# Refining a minibinder against a DUF1918 protein

The target is a DUF1918 domain-containing protein from Saccharomonospora.

Target sequence: MSKSANQIVVGDRITYLAGTPVGMEKLFRNGKVVAFPISDPYTSVLWFPTRPDDADDETEPVWVRHDKVVDVVPAN

Starting binder: MLIVKLGKYIVYIDSFFEKGEFVALLRLQNENGVFVLNGEHDDKLRKPSDDKKTRLAKALVRYYEEEFQ

Predicted starting complex, target first:
């Protein structure tokens, strides 16, 4: 079940379902939303650019689909 | 241990602190009593609430249905 898009803002930490990544990564990941979300014009789905907690500042954000977000910890 | 019944599935959630992290381990049981999928969530900063554990369980069931059914 997707969270409401208006409840996730830049700086929030999220827990998300990462799917089946190569290398048997954990199914659930944590990260911080680092920029405004982008709406896919074809599906109308929101994507959140997220820096995983274990990534450095040079790593490109991963794009997390709104309906893969499990939990939100507000920045404030 | 939290136990969440989600339709025909039951999810068992154990939580503990280990190696500097708060851990939630989830086990998905199907209607025939067979454990068909596990999930894990770790967090260095926050202990997962029961509400969060329930959300993780729902996501695990949804993932299982989308990928294996």

Every structure and every effect on binding here is predicted by computer rather than measured.

## Design 1

Q: Binder loop residue Arg46 rests on target Val73, and helix residue Leu60 grazes target Leu27 and Phe28. Is R46F with L60Y expected to increase affinity?

A: No; a large decrease is expected. The variant cannot be placed reliably on the target, so contacts offer no explanation.

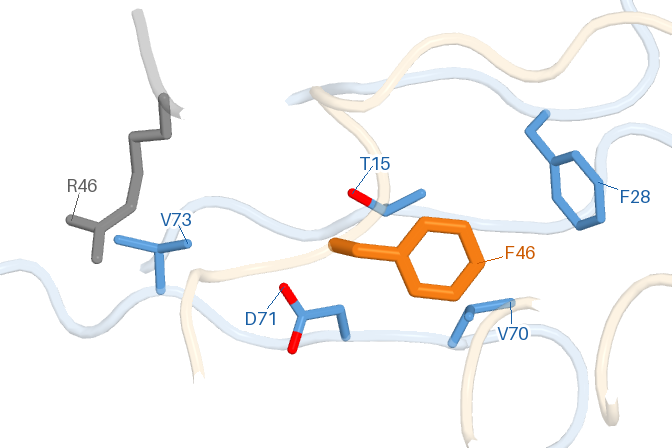
R46F overlaid on the earlier pose, with the old side chain gray, the new one orange, and target residues including Phe28 and Val73 blue. In every panel, a dashed line is a polar contact in that particular model; the text counts only contacts that most of the models share.

## Design 2

Q: At the same positions, should the aliphatic pair R46L and L60V bind worse than the start?

A: Yes, far worse by prediction, again without a reliable pose. Perhaps Leu60 supports the binder's fold, but neither mutation is tested alone.

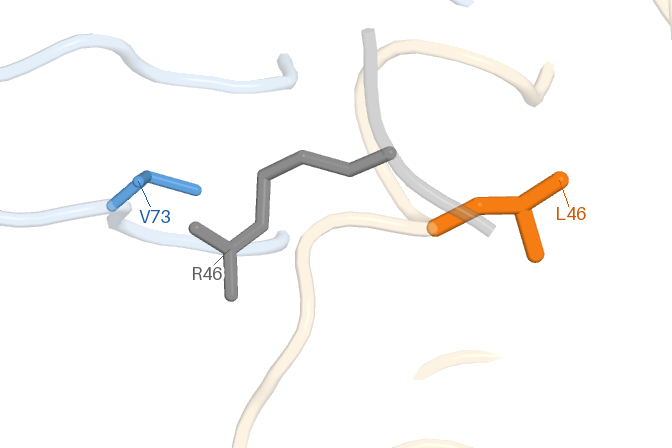
R46L overlaid on the earlier pose, beside target Val73.

## Design 3

Q: Binder strand residue Asp42 forms a salt bridge with target Lys26. Helix residue Arg55 bridges to target Asp71, touches Val70 and lies near Lys3. Do D42S and R55K make a better or worse binder?

A: A better one is predicted, and both carry forward. Ser42 hydrogen-bonds to target Lys26, Lys55 keeps the Asp71 bridge, and binder Ala59 reaches target Val70. Less repulsion from target Lys3 may contribute.

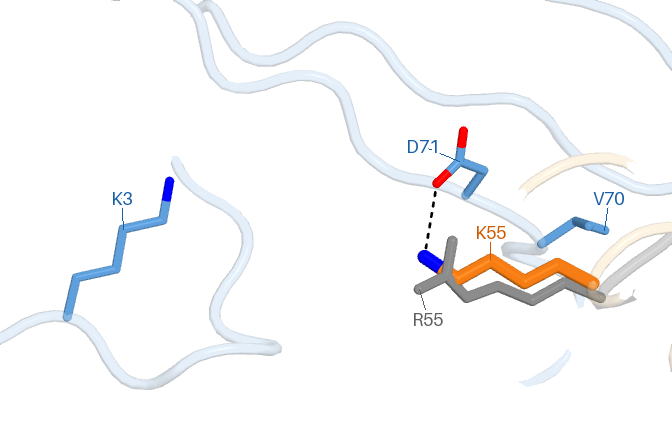
R55K with target Lys3, Val70 and Asp71.

## Design 4

Q: Binder Arg46 touches target Val73, while helix residue Glu66 pairs with target Lys68. Are R46W and E66A expected to raise affinity?

A: No; little change is expected, and neither is kept. Trp46 only brushes target Arg13 and Ala66 loses the salt bridge, suggesting the old contacts are dispensable here.

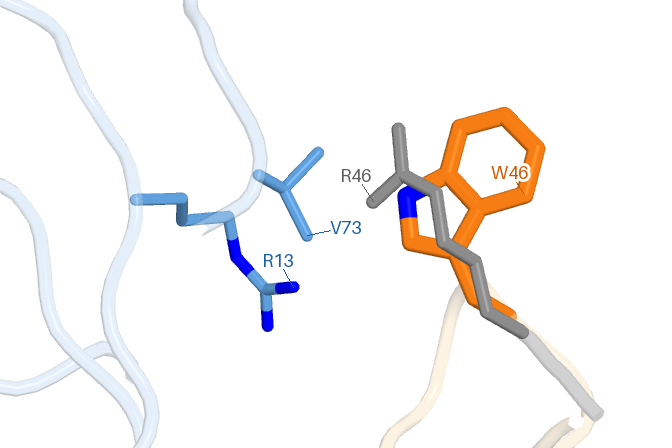
R46W with target Arg13 and Val73.

## Design 5

Q: Binder strand residue Gly39 skims target Leu27, and Lys55 pairs with target Asp71. Should G39A with K55R bind worse than the best design so far?

A: No, about the same by prediction; neither is kept. Ala39 meets target Phe28 and Arg55 adds a hydrogen bond to target Val70's backbone. Binder Ala59 leaves Val70, possibly offsetting these gains.

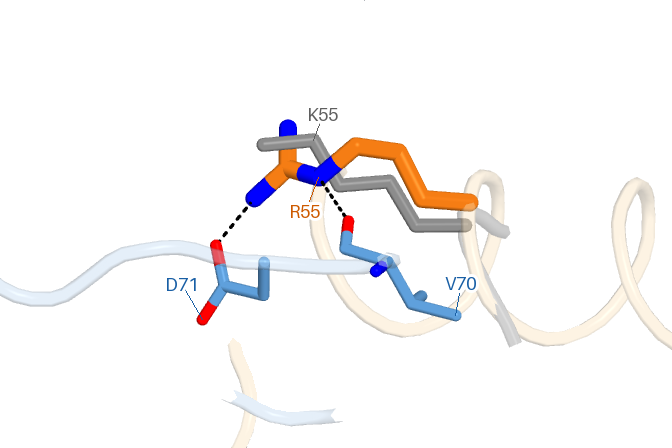
K55R with target Val70 and Asp71.

## Design 6

Q: On the binder's helix, Thr54 has no lasting target contact, and Arg62 hydrogen-bonds to target Asp67's backbone. Do T54I and R62E help or hurt?

A: Neither; predicted binding stays comparable, and both are dropped. The new residues make no stable target contact, so that hydrogen bond probably matters little.

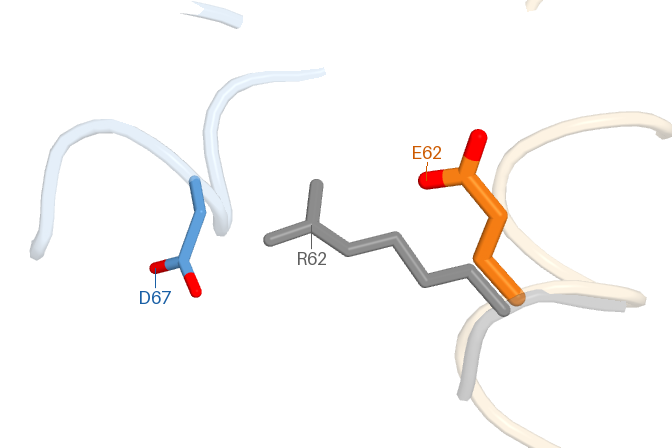
R62E with target Asp67.

## Design 7

Q: Binder strand residue His41 lies against target Phe28 and hydrogen-bonds to Asn30; Ser42 bonds to target Lys26. Are H41S and S42E expected to increase affinity?

A: No; a decrease is expected. Glu42 forms a salt bridge with Lys26 and Ser41 still touches Phe28, but histidine's bond to Asn30 disappears, a plausible cost.

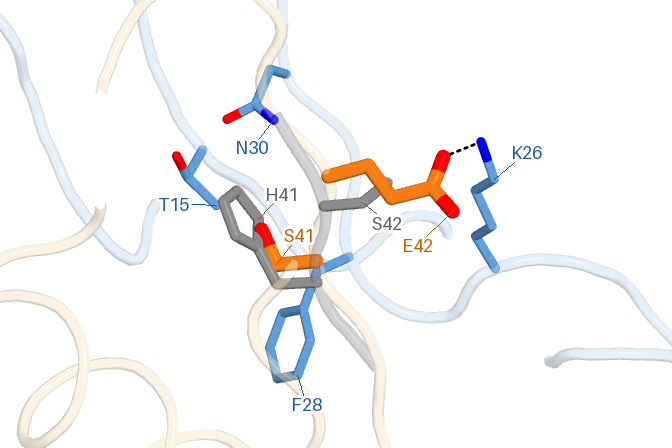
H41S and S42E with target Lys26, Phe28 and Asn30.

## Design 8

Q: Binder strand residue Arg27 has no persistent target contact, while helix residue Leu56 sits against target Phe28. Should R27E with L56M bind worse?

A: No, it is predicted to bind better, and both carry forward. Glu27 stays off the interface, while Met56 spans target Phe28 and Val70. Binder Leu26, His41 and Asp43 gain contacts with target Phe28, Thr15 and Asn30, respectively, though Lys55 releases target Asp71. Flexible methionine may fit this hydrophobic patch better.

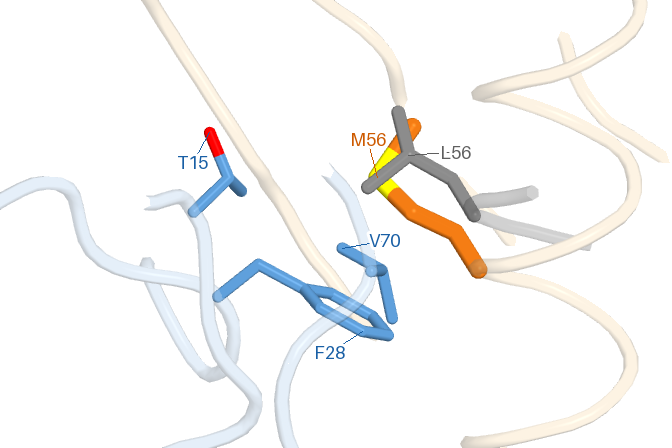
L56M with target Thr15, Phe28 and Val70.

## Design 9

Q: Binder strand residue Glu40 contacts target Lys26 and Phe28's backbone. Helix residue Tyr63 nestles among target Leu17, Gly19 and Leu27, hydrogen-bonding to Thr20's backbone. Do E40L and Y63I make a better or worse binder?

A: A far worse one is predicted. Leu40 preserves its position's contacts, whereas Ile63 trades target Gly19 and Thr20 for Pro21. Losing tyrosine's ring and hydroxyl seems the likelier cause.

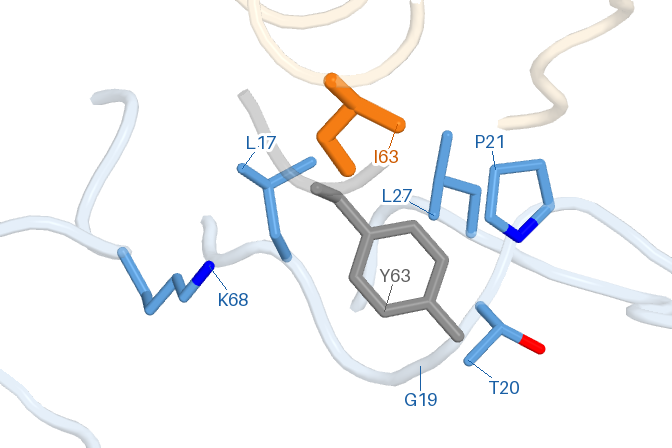
Y63I with target Leu17, Gly19, Thr20, Pro21 and Leu27.

## Design 10

Q: Binder strand residue Asn38 grazes target Leu27, part of Tyr63's patch. Are N38V and Y63M expected to raise affinity?

A: No; a large drop is expected. Val38 remains peripheral. Met63 retains target Leu17 and Leu27 but loses Gly19 and Thr20, suggesting hydrophobicity alone is insufficient.

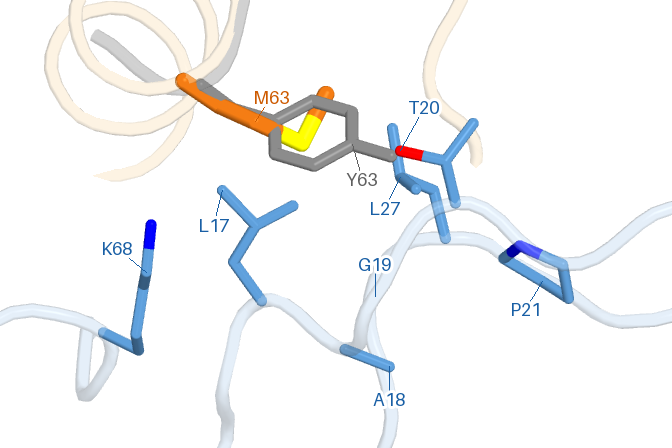
Y63M with target Leu17, Gly19, Thr20 and Leu27.

## Design 11

Q: Binder His41 now contacts target Thr15, Phe28 and Asn30, and Lys55 leans on target Val70. Should H41Y with K55S bind worse than the best design so far?

A: Yes, far worse by prediction. Both replacements keep that packing, but Tyr41 lacks the Asn30 hydrogen bond, and binder Arg46 leaves target Val73. Tyrosine may be too long to replace histidine's polar contact.

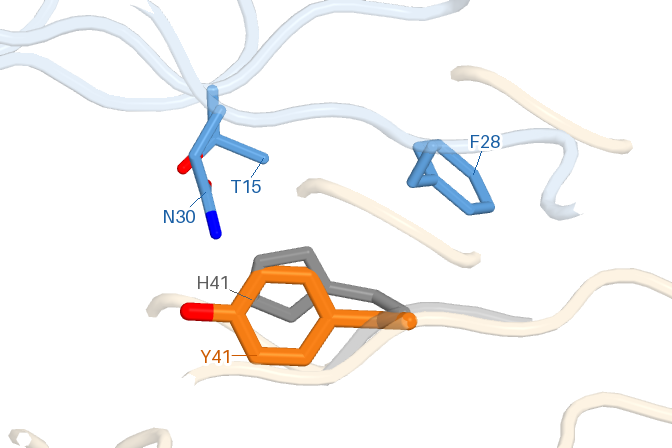
H41Y with target Thr15, Phe28 and Asn30.

## Design 12

Q: Binder strand residue Asp43 hydrogen-bonds to target Asn30, as Tyr63 does to target Thr20's backbone. Do D43F and Y63F help or hurt?

A: They are predicted to hurt greatly. Phenylalanine's side chain can make neither bond, but with no trustworthy pose the cause remains uncertain.

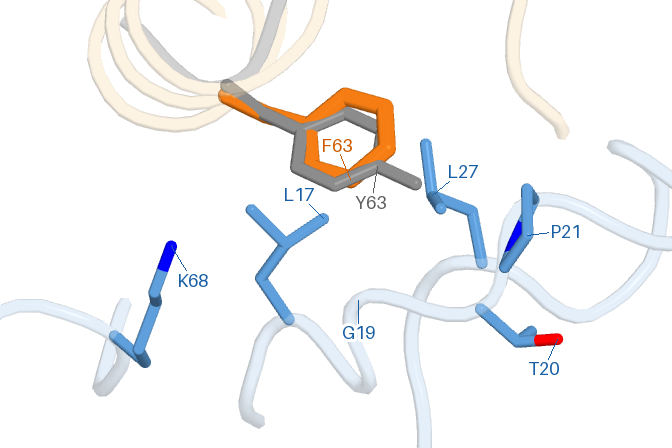
Y63F overlaid on the earlier pose, with target Leu17, Thr20 and Leu27.

## Design 13

Q: Binder His41 and Ser42 hydrogen-bond to target Asn30 and Lys26, respectively. Are H41V and S42Q expected to increase affinity?

A: No; a steep decrease is expected. Val41 touches only target Phe28, and Gln42 meets Lys26 without hydrogen-bonding to it. Binder Glu40 loses its backbone bond to Phe28, suggesting looser strand pairing.

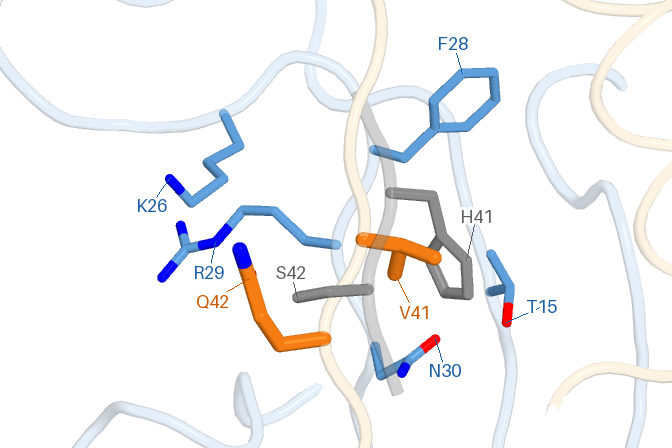
H41V and S42Q with target Lys26, Phe28 and Asn30.

## Design 14

Q: Binder Asn38 skims target Leu27, while His41 covers target Thr15, Phe28 and Asn30. Should N38S with H41N bind worse?

A: Yes, weaker binding is predicted. Ser38 stays marginal. Asn41 hydrogen-bonds to Asn30 and Phe28's backbone but packs only against Phe28, so histidine's ring probably contributes beyond hydrogen bonding.

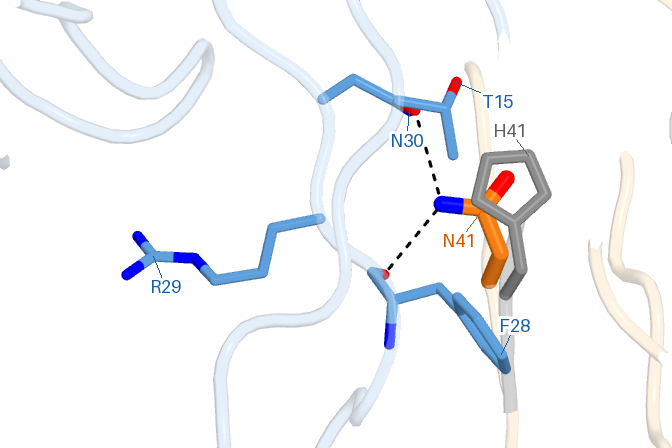
H41N with target Thr15, Phe28 and Asn30.

## Design 15

Q: Binder Arg46 rests on target Val73, and Lys55 on target Val70. Do R46Y and K55R make a better or worse binder?

A: A better one is predicted, and both are kept. Tyr46 retains Val73, Arg55 bonds to Val70's backbone and restores the bridge to target Asp71, and binder Asp43 switches from target Asn30 to Arg13. Arginine may offer more than in design 5, when lysine already held that bridge, though Tyr46 could share the credit.

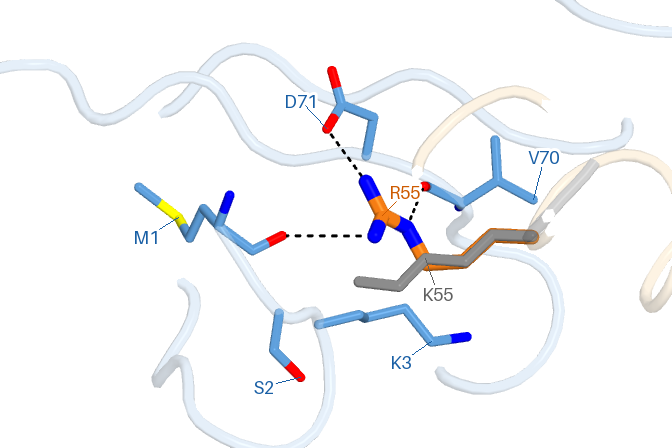
K55R with target Val70 and Asp71.

## Design 16

Q: Binder Asp43 pairs with target Arg13; helix residue Lys52 hydrogen-bonds to target Thr15 and bridges to Asp71. Are D43Y and K52T expected to raise affinity?

A: No; a large decrease is expected. Tyr43 touches Thr15 and Thr52 hydrogen-bonds to Asp71, but the salt bridges from binder positions 43, 52 and 55 vanish, along with Glu40's backbone bond. Lost charge pairing is a likely cause.

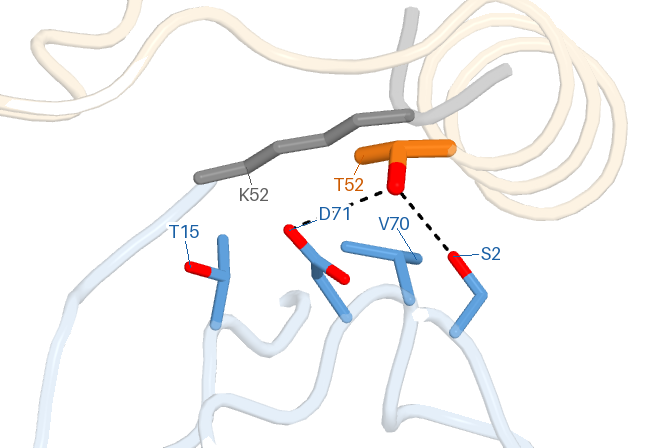
K52T with target Thr15, Val70 and Asp71.

## What this target wants

Design 15 is the best overall, predicted to bind far better than the start. It carries R27E, D42S, R46Y and L56M, with position 55 back to arginine.

Final binder: MLIVKLGKYIVYIDSFFEKGEFVALLELQNENGVFVLNGEHSDKLYKPSDDKKTRMAKALVRYYEEEFQ

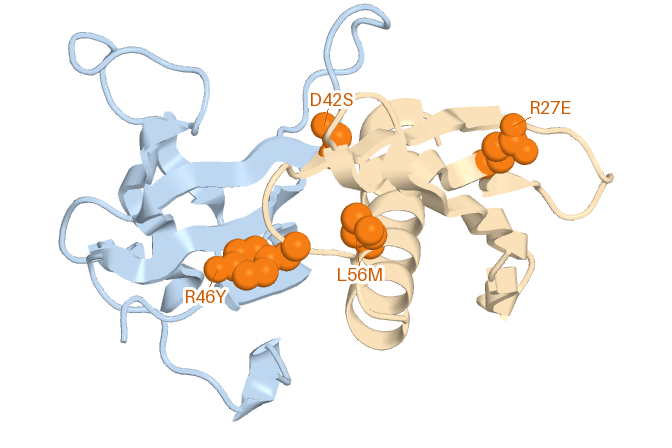
The final complex, with the target pale blue, the binder pale orange, and side chains differing from the start as orange spheres.

The predictions favor a binder strand whose backbone at positions 40 and 42 bonds to target Phe28 and Asn30. On it, His41 supplies both a ring and a hydrogen bond, small polar Ser42 meets target Lys26, and acidic Asp43 faces target Arg13. In the following loop, Tyr46 covers target Val73.

On the helix, they favor positive Lys52 and Arg55 beside target Asp71, flexible hydrophobic Met56 over target Phe28 and Val70, and aromatic Tyr63 against target Leu17, Gly19 and Leu27. Binder positions 54, 62 and 66 appear tolerant.

They disfavor replacing His41, Tyr63 or probably Leu60, and removing the charges at 43 and 52 together. Because the mutations come in pairs, each single-position preference remains an inference.